Antibody variants against a Flavobacteriaceae plasmid stabilization protein

Our target was a plasmid stabilization system protein from Flavobacteriaceae, or possibly one domain of it. Its sequence was: MRYKIELSQEAQIELDVNLCFFRAQDLELSKEFLEGFKRCLTFLATNPELFQKRYKEIRIVHFEEFKYSIHYVIHDKSVKILRILHQKQWY

The site lay mainly along an N-terminal strand and neighbouring helices, where hydrophobic side chains sat among polar and charged ones.

We started from an antibody Fv with these chains: VH: QVQLQQWGAGLLKPSETLSLTCAVYGGSFSGFLWSWIRQPPGKGLEWIGEISASGSTNYNPSLKSRVTMSVDTSKNQFSLKVSSVTAADTAVYFCARKFIITRYMDVWGKGTTVTVSS VL: QSVLTQPPSASGTPGQRVSISCSGSSSNIGPNDVWWYQQLPGTAPKLLIFLDFDAPSGVPDRFSGSKSGTSASLAISGLRSEDEADYYCAAWDDSDDAVVFGTGTKVTVL

The two are predicted to dock like this:
Amino acid sequence: MRYKIELSQEAQIELDVNLCFFRAQDLELSKEFLEGFKRCLTFLATNPELFQKRYKEIRIVHFEEFKYSIHYVIHDKSVKILRILHQKQWY
Amino acid sequence: QVQLQQWGAGLLKPSETLSLTCAVYGGSFSGFLWSWIRQPPGKGLEWIGEISASGSTNYNPSLKSRVTMSVDTSKNQFSLKVSSVTAADTAVYFCARKFIITRYMDVWGKGTTVTVSS
Amino acid sequence: QSVLTQPPSASGTPGQRVSISCSGSSSNIGPNDVWWYQQLPGTAPKLLIFLDFDAPSGVPDRFSGSKSGTSASLAISGLRSEDEADYYCAAWDDSDDAVVFGTGTKVTVL
Repeated sequence: MRYKIELSQEAQIELDVNLCFFRAQDLELSKEFLEGFKRCLTFLATNPELFQKRYKEIRIVHFEEFKYSIHYVIHDKSVKILRILHQKQWY
Repeated sequence: QVQLQQWGAGLLKPSETLSLTCAVYGGSFSGFLWSWIRQPPGKGLEWIGEISASGSTNYNPSLKSRVTMSVDTSKNQFSLKVSSVTAADTAVYFCARKFIITRYMDVWGKGTTVTVSS
Repeated sequence: QSVLTQPPSASGTPGQRVSISCSGSSSNIGPNDVWWYQQLPGTAPKLLIFLDFDAPSGVPDRFSGSKSGTSASLAISGLRSEDEADYYCAAWDDSDDAVVFGTGTKVTVL
């Protein structure tokens, strides 16, 4: 069963900001970040409960190749992406 | 919440210049592209072009020769001019916020109807 | 100039599934993400789908996107009377450096 992925307005903006940041360094890094993000969403669409709740109802998954994390909640059959944050920014 | 409010003259004669303005409220003006889109009565959507806060523009090739966009960053506003209008330019005109890298448009103005008399 | 092709209309009864195709090319849908917009009568378009499959918060679960090659599809499951609207696909076109929209599909709920 697949969960529907929804992005908050904050996450949509953060995605674009981070893509812009990586593109300024290397066009290929920006592409890799977007693909890494999409891989995380594909995983969350099928396995969103694999990661434990970290605070309130919010769960966190990490990118494989980047020091970034996706903060999300599960609601019924949807996964709501709340934030895309650099791991140091979170800590 | 980000909101776009748009205005301009709605009734023009052939050969006049269409001029529309859109103001951005409740959010950052920089860090996005700002687009104009039009829709003739009963027809589909046509992207006109985009402008950045720094004034860099990109226009749809089909309209490029007649289109000019500008920004006023002190007012968080951007504007569209279409020169030498004809009846074919009769449409509802929308402004929209566009993401720079992922390029989709997420927030739209309510539209301004522009009629070019015959 | 590039254009994305959609059927002009689609219809269903409440509770049915309706699919809308969108046919593009290797200069737009092929390399680029597909967007879907809903336009209720007399209103501005509203973003339903971006990144091919994903939605902004607040879009009902019954809207879903898919993409294969240079074509895409929007599906509306559990059709409701409020889904009666015009639907447009869109994408960036690398050749024109422009957003291109689909021709539009009017969905009627019978």

Numbering ran sequentially along each chain, without an antibody scheme. I will mark antibody residues VH or VL, and unmarked residues belong to the target. Every structure and binding effect here was a computed estimate, presumably reasonable but never measured. Each design was built on the best so far, which I will call the incumbent.

We began with VL Leu51Tyr in CDR-L2, and in its presence predicted binding appeared diminished. An aliphatic side chain had become a larger aromatic one with a hydroxyl. Neither this design nor the starting Fv could be placed reliably on the target, so contacts offered no explanation. The starting Fv remained the incumbent.

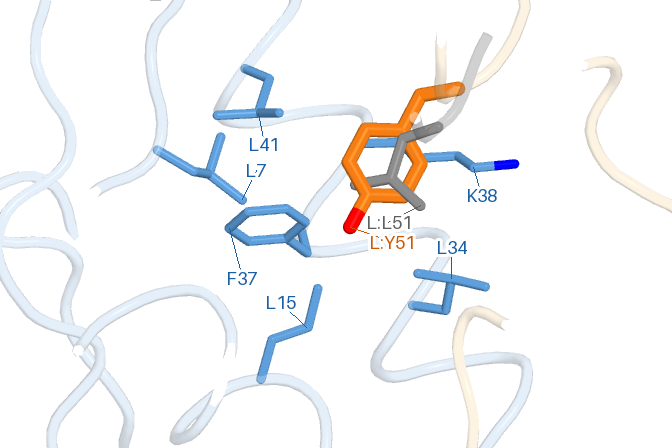
VL Leu51Tyr, with the old side chain in gray, the new one in orange, and target residues including Leu15, Leu34 and Phe37 in blue. Here and below, any dashes link polar atoms that lie close in one sampled model; the text goes by what most predictions agree on, which may be fewer bonds.

For VL Asp54Arg, in the same loop, the computed result was a loss of binding relative to the incumbent. The substitution exchanged a short acidic side chain for a long basic one. With the binding geometry still uncertain, we could say only that reversing the charge this way did not help.

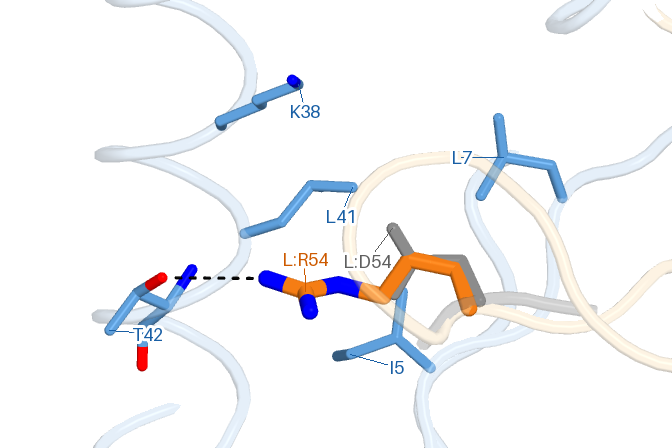
VL Asp54Arg, shown with target Ile5, Leu7, Lys38, Leu41 and Thr42.

The VH Thr102His variant, in CDR-H3, was predicted to bind the target worse. An imidazole ring replaced a small, branched side chain bearing a hydroxyl. There was no dependable arrangement of the complex from which to read a cause, and threonine stayed.

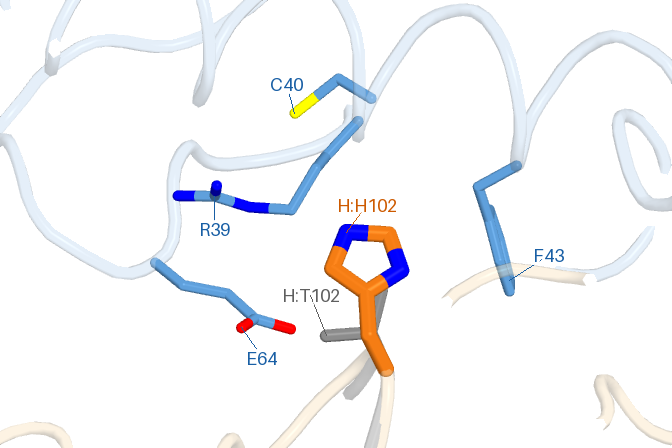
VH Thr102His, with the old binder laid onto the new pose beside target Arg39, Cys40, Phe43 and Glu64.

After VH Phe99Tyr, also in CDR-H3, modelled binding was tentatively reduced. The only chemical difference was a hydroxyl at the tip of the ring, but its surroundings were unresolved. We kept the incumbent.

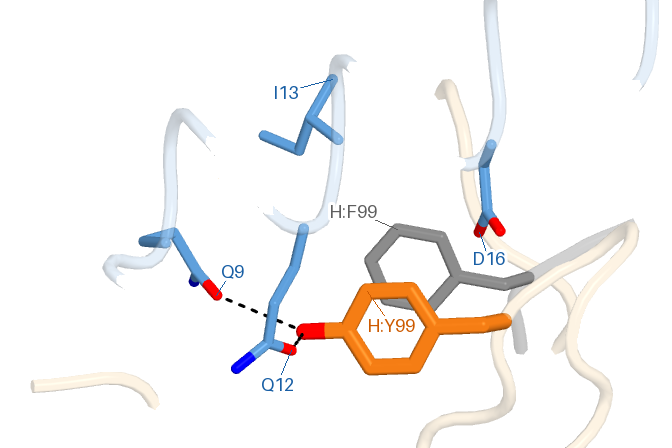
VH Phe99Tyr, shown with target Gln9, Gln12, Ile13 and Asp16.

With VH Phe99Met at that same position, predicted binding appeared unaffected. Methionine preserved the hydrophobic character while trading a rigid ring for a flexible chain. The Fv still had no settled position on the target, and the substitution was not carried forward.

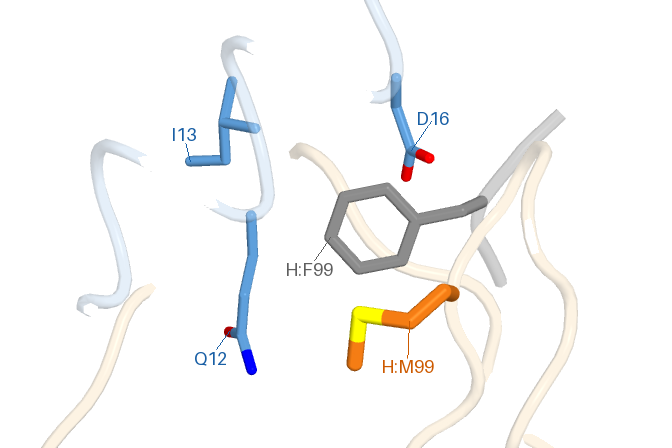
VH Phe99Met, shown with target Gln12, Ile13 and Asp16.

When we examined VH Thr102Arg, computed binding came out level with the incumbent. A long, positively charged side chain thus fared differently from histidine at this CDR-H3 position, although without trustworthy contacts we could not say why. Threonine again stayed.

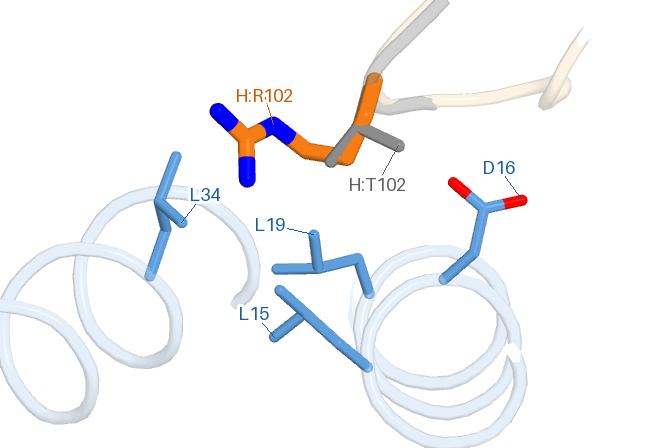
VH Thr102Arg, shown with target Leu15, Asp16, Leu19 and Leu34.

The VL Asp54Phe variant was predicted to bind the target better, and it became the incumbent. We now had a well-defined complex, in which the new CDR-L2 ring rested against Ile5 and Leu7 of the target's strand and Leu41 of a helix. Those residues formed a hydrophobic patch. Burying a charge against such a surface generally costs favorable interactions with water, which may explain why both aspartate and arginine had done less well.

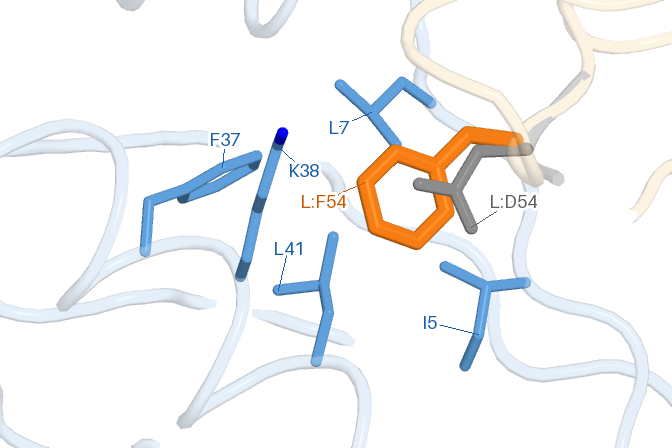
VL Asp54Phe, shown with target Ile5, Leu7, Phe37, Lys38 and Leu41.

After VL Ala55Ser, one residue along, modelled binding was greatly improved. The alanine backbone had already formed hydrogen bonds with the backbone of Ile5 and Leu7, much as neighbouring strands pair in a sheet. Serine kept these and added a hydrogen bond to Lys4, while VH Ile100 came into contact with Cys20. A small polar side chain plausibly reinforced the pairing without crowding it. This design, carrying VL Phe54 and VL Ser55, took over as incumbent.

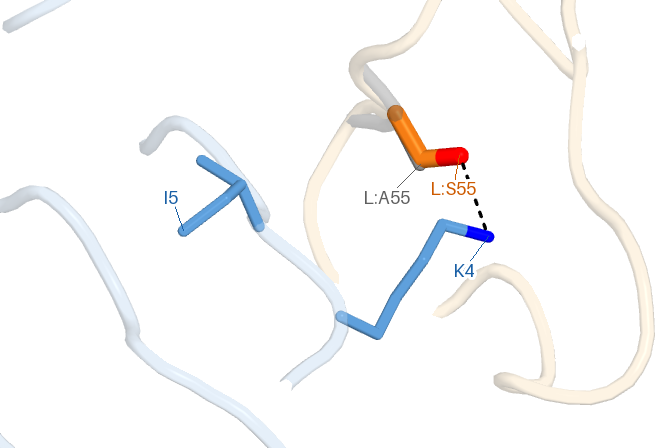
VL Ala55Ser, shown with target Lys4 and Ile5.

In the presence of VL Phe50Pro, in the framework just before CDR-L2, predicted binding appeared sharply diminished. Phenylalanine had lain against Leu7 and Gln12, whereas proline made no lasting contact. VL Leu51 also lost Leu34, VL Ser55 lost its hydrogen bond to Lys4, and VH Ile100 left Cys20. Proline removed a broad packing surface, and its constrained backbone may also have disturbed the adjoining loop. We set it aside.

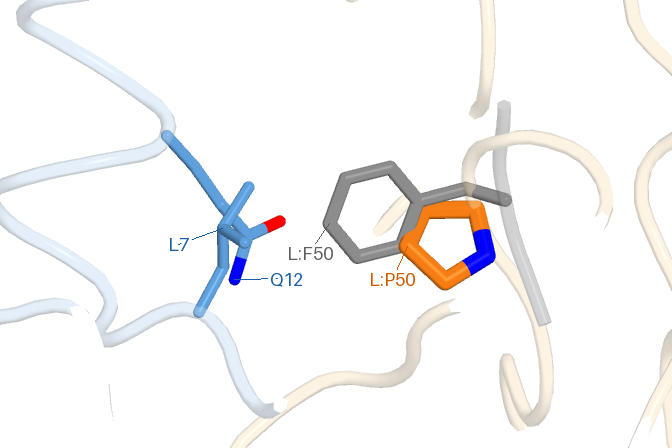
VL Phe50Pro, shown with target Leu7 and Gln12.

For VL Phe54Arg, the computed result was a large loss of binding against the incumbent. Arginine still reached Ile5 and Leu41 and formed a hydrogen bond to Thr42, but it gave up Leu7. Elsewhere, VL Leu51 lost Leu34, and VL Asp61 gained a hydrogen bond to Ser78 while approaching the similarly charged Glu6. The new hydrogen bonds apparently could not offset the costs, which probably included placing a charge beside the hydrophobic patch. The incumbent stood.

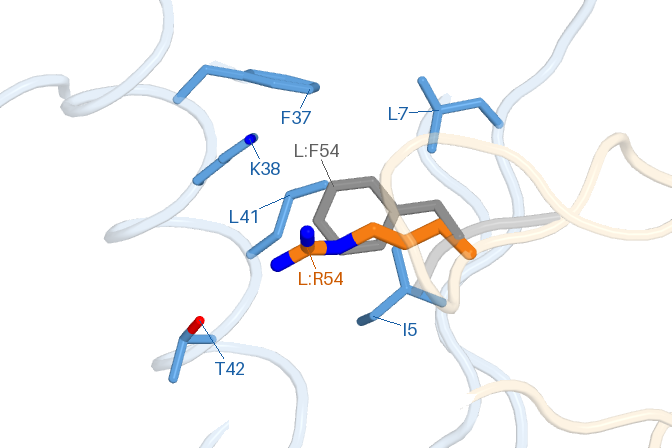
VL Phe54Arg, shown with target residues including Ile5, Leu7, Leu41 and Thr42.

The VH Arg97Gln variant, at the base of CDR-H3, was predicted to bind much worse. Arginine had only grazed Gln9, and glutamine had no persistent partner on the target, although VL Phe54 gained contact with Lys38. These small changes did not explain so large a drop. Arginine may have supported the shape of the loop, but that was conjecture. It was retained.

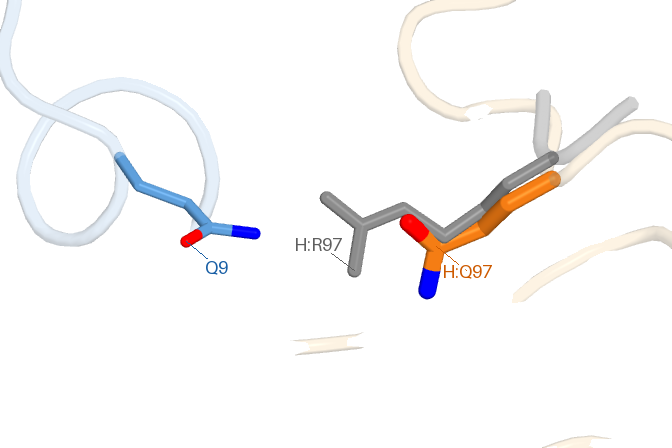
VH Arg97Gln, shown with target Gln9.

After VH Ile101Ala, in the middle of CDR-H3, modelled binding was tentatively unchanged. Isoleucine had spread across Asp16, Leu19, Cys20 and Arg23 on a target helix. Alanine kept only the Leu19 packing and the backbone hydrogen bond to Asp16, and VL Ser57 lost a hydrogen bond to the Leu7 backbone. That so much packing could go suggested that the backbone mattered more here than the side chain. The incumbent kept its isoleucine.

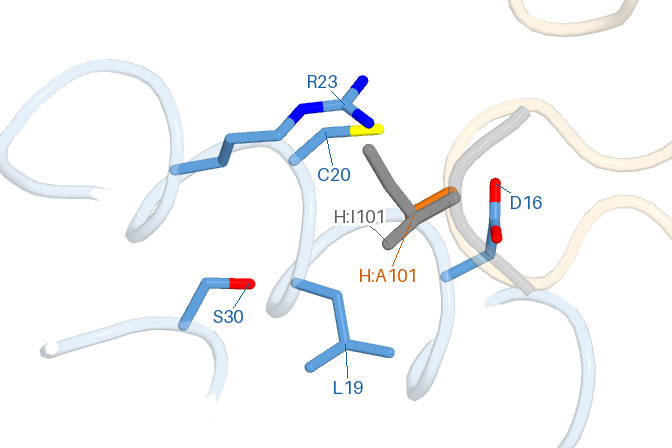
VH Ile101Ala, shown with target Asp16, Leu19, Cys20, Arg23 and Ser30.

With VH Ile101Asn, predicted binding appeared unaffected. Asparagine preserved the backbone hydrogen bond to Asp16, added one to that residue's own backbone, and touched Asp16, Leu19 and Cys20, though no longer Arg23. VH Thr102 gained contact with Leu15, while VH Ile100 lost Cys20 and VL Ser57 lost a hydrogen bond to the Leu7 backbone. Quite different side chains had now performed alike, consistent with their shared backbone interaction doing the work. The incumbent did not change.

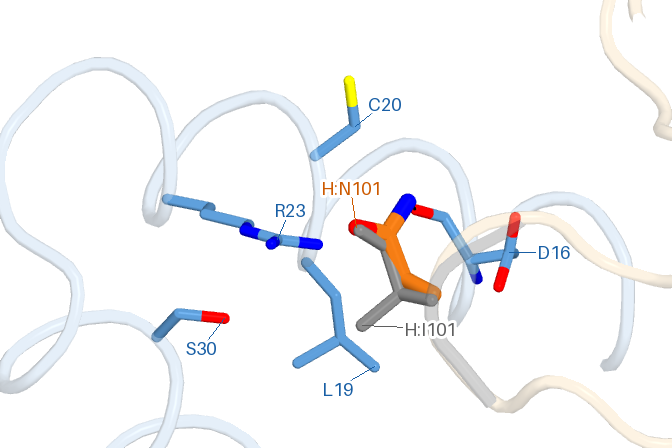
VH Ile101Asn, shown with target Asp16, Leu19, Cys20, Arg23 and Ser30.

When we examined VH Phe99Gln, the computed result was a steep fall in binding relative to the incumbent. The CDR-H3 ring had covered Gln12, Ile13 and Asp16 on one face of the helix. With glutamine, the Fv could no longer be positioned with confidence. A flexible, polar amide was probably a poor replacement for that hydrophobic surface, and phenylalanine stayed.

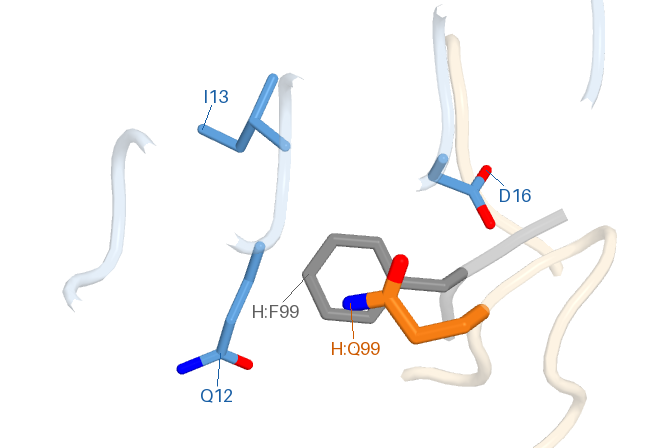
VH Phe99Gln, shown with target Gln12, Ile13 and Asp16.

The VL Phe54Ala variant was predicted to bind the target better than the incumbent. Where the ring had pressed against Ile5, Leu7 and Leu41, alanine merely brushed Ile5 and Leu7. Elsewhere, VL Asp52 formed a salt bridge with Lys38, VH Arg97 made a hydrogen bond to Gln9, and VH Thr102 met Leu15. In exchange, VL Leu51 lost Leu34 and VL Ser57 lost its hydrogen bonds with Leu7.

The ring was therefore dispensable, at least with VL Ser55 present. One reading fitted all the residues tried here: removing the charge helped, and reducing the bulk then let the Fv settle more favorably. This design, with VL Ala54 and VL Ser55, became the incumbent.

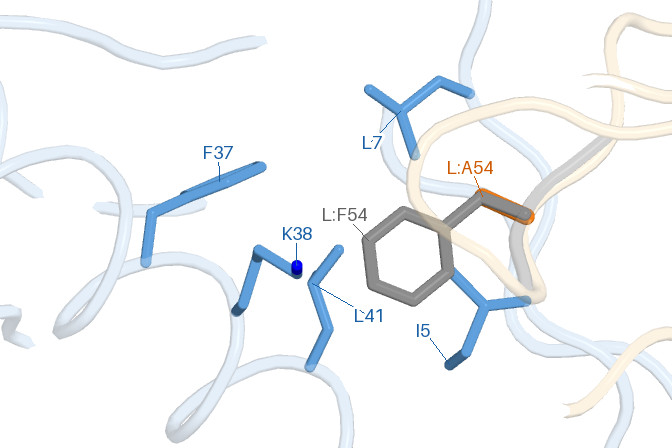
VL Phe54Ala, shown with target Ile5, Leu7, Phe37, Lys38 and Leu41.

After VH Phe99Tyr, this time on the new incumbent, modelled binding was tentatively unchanged. Tyrosine lay against Gln12, Ile13 and Asp16 just as phenylalanine had, and its hydroxyl added no hydrogen bond to the target. The same substitution had fared worse in the starting Fv, so its effect seemed to depend on the rest of the interface. We kept phenylalanine.

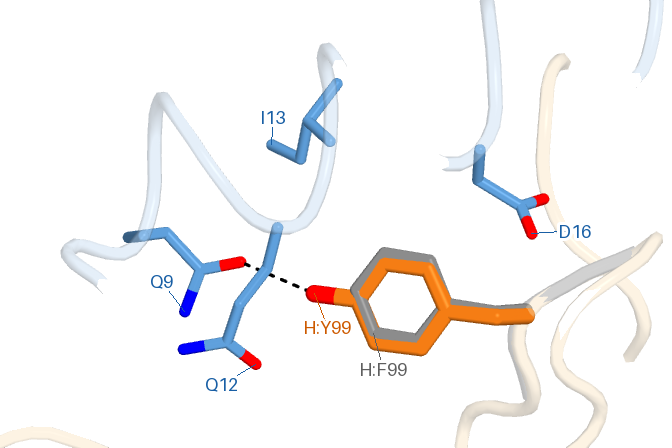
VH Phe99Tyr, shown with target Gln9, Gln12, Ile13 and Asp16.

The best design overall thus differed from the start by VL Asp54Ala and VL Ala55Ser. It was predicted to bind far better than the starting Fv, through a confidently modelled interface. Its chains were: VH: QVQLQQWGAGLLKPSETLSLTCAVYGGSFSGFLWSWIRQPPGKGLEWIGEISASGSTNYNPSLKSRVTMSVDTSKNQFSLKVSSVTAADTAVYFCARKFIITRYMDVWGKGTTVTVSS VL: QSVLTQPPSASGTPGQRVSISCSGSSSNIGPNDVWWYQQLPGTAPKLLIFLDFASPSGVPDRFSGSKSGTSASLAISGLRSEDEADYYCAAWDDSDDAVVFGTGTKVTVL

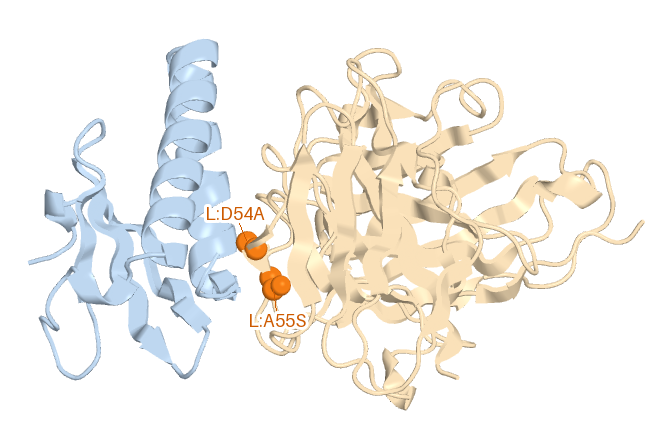
The whole final complex, with the target in pale blue, the binder in pale orange, and the VL Asp54Ala and VL Ala55Ser side chains as orange spheres.

So what did this target want from a binder? The predictions favored a CDR-L2 paired with the target's N-terminal strand, with VL Ser55 bonding backbone to backbone with Ile5 and Leu7. Serine was preferred to alanine there, although its Lys4 hydrogen bond was not among the final contacts. At VL position 54 they favored a nonpolar residue, best of all a small one. Aromatic packing came from VL Phe50 on Leu7 and Gln12 and from VL Phe53 on Met1, Ile5 and Leu41, while the acidic VL Asp33 and VL Asp52 paired with Lys38.

On the helix carrying Asp16, the predictions favored a CDR-H3 whose backbone at VH positions 100 to 102 made hydrogen bonds to that aspartate, with considerable freedom of side chain at VH position 101. They also favored a large, mostly hydrophobic residue at VH position 99 and arginine at VH position 97. What they disfavored most was a charge at VL position 54, proline at VL position 50, and glutamine at VH position 97 or 99.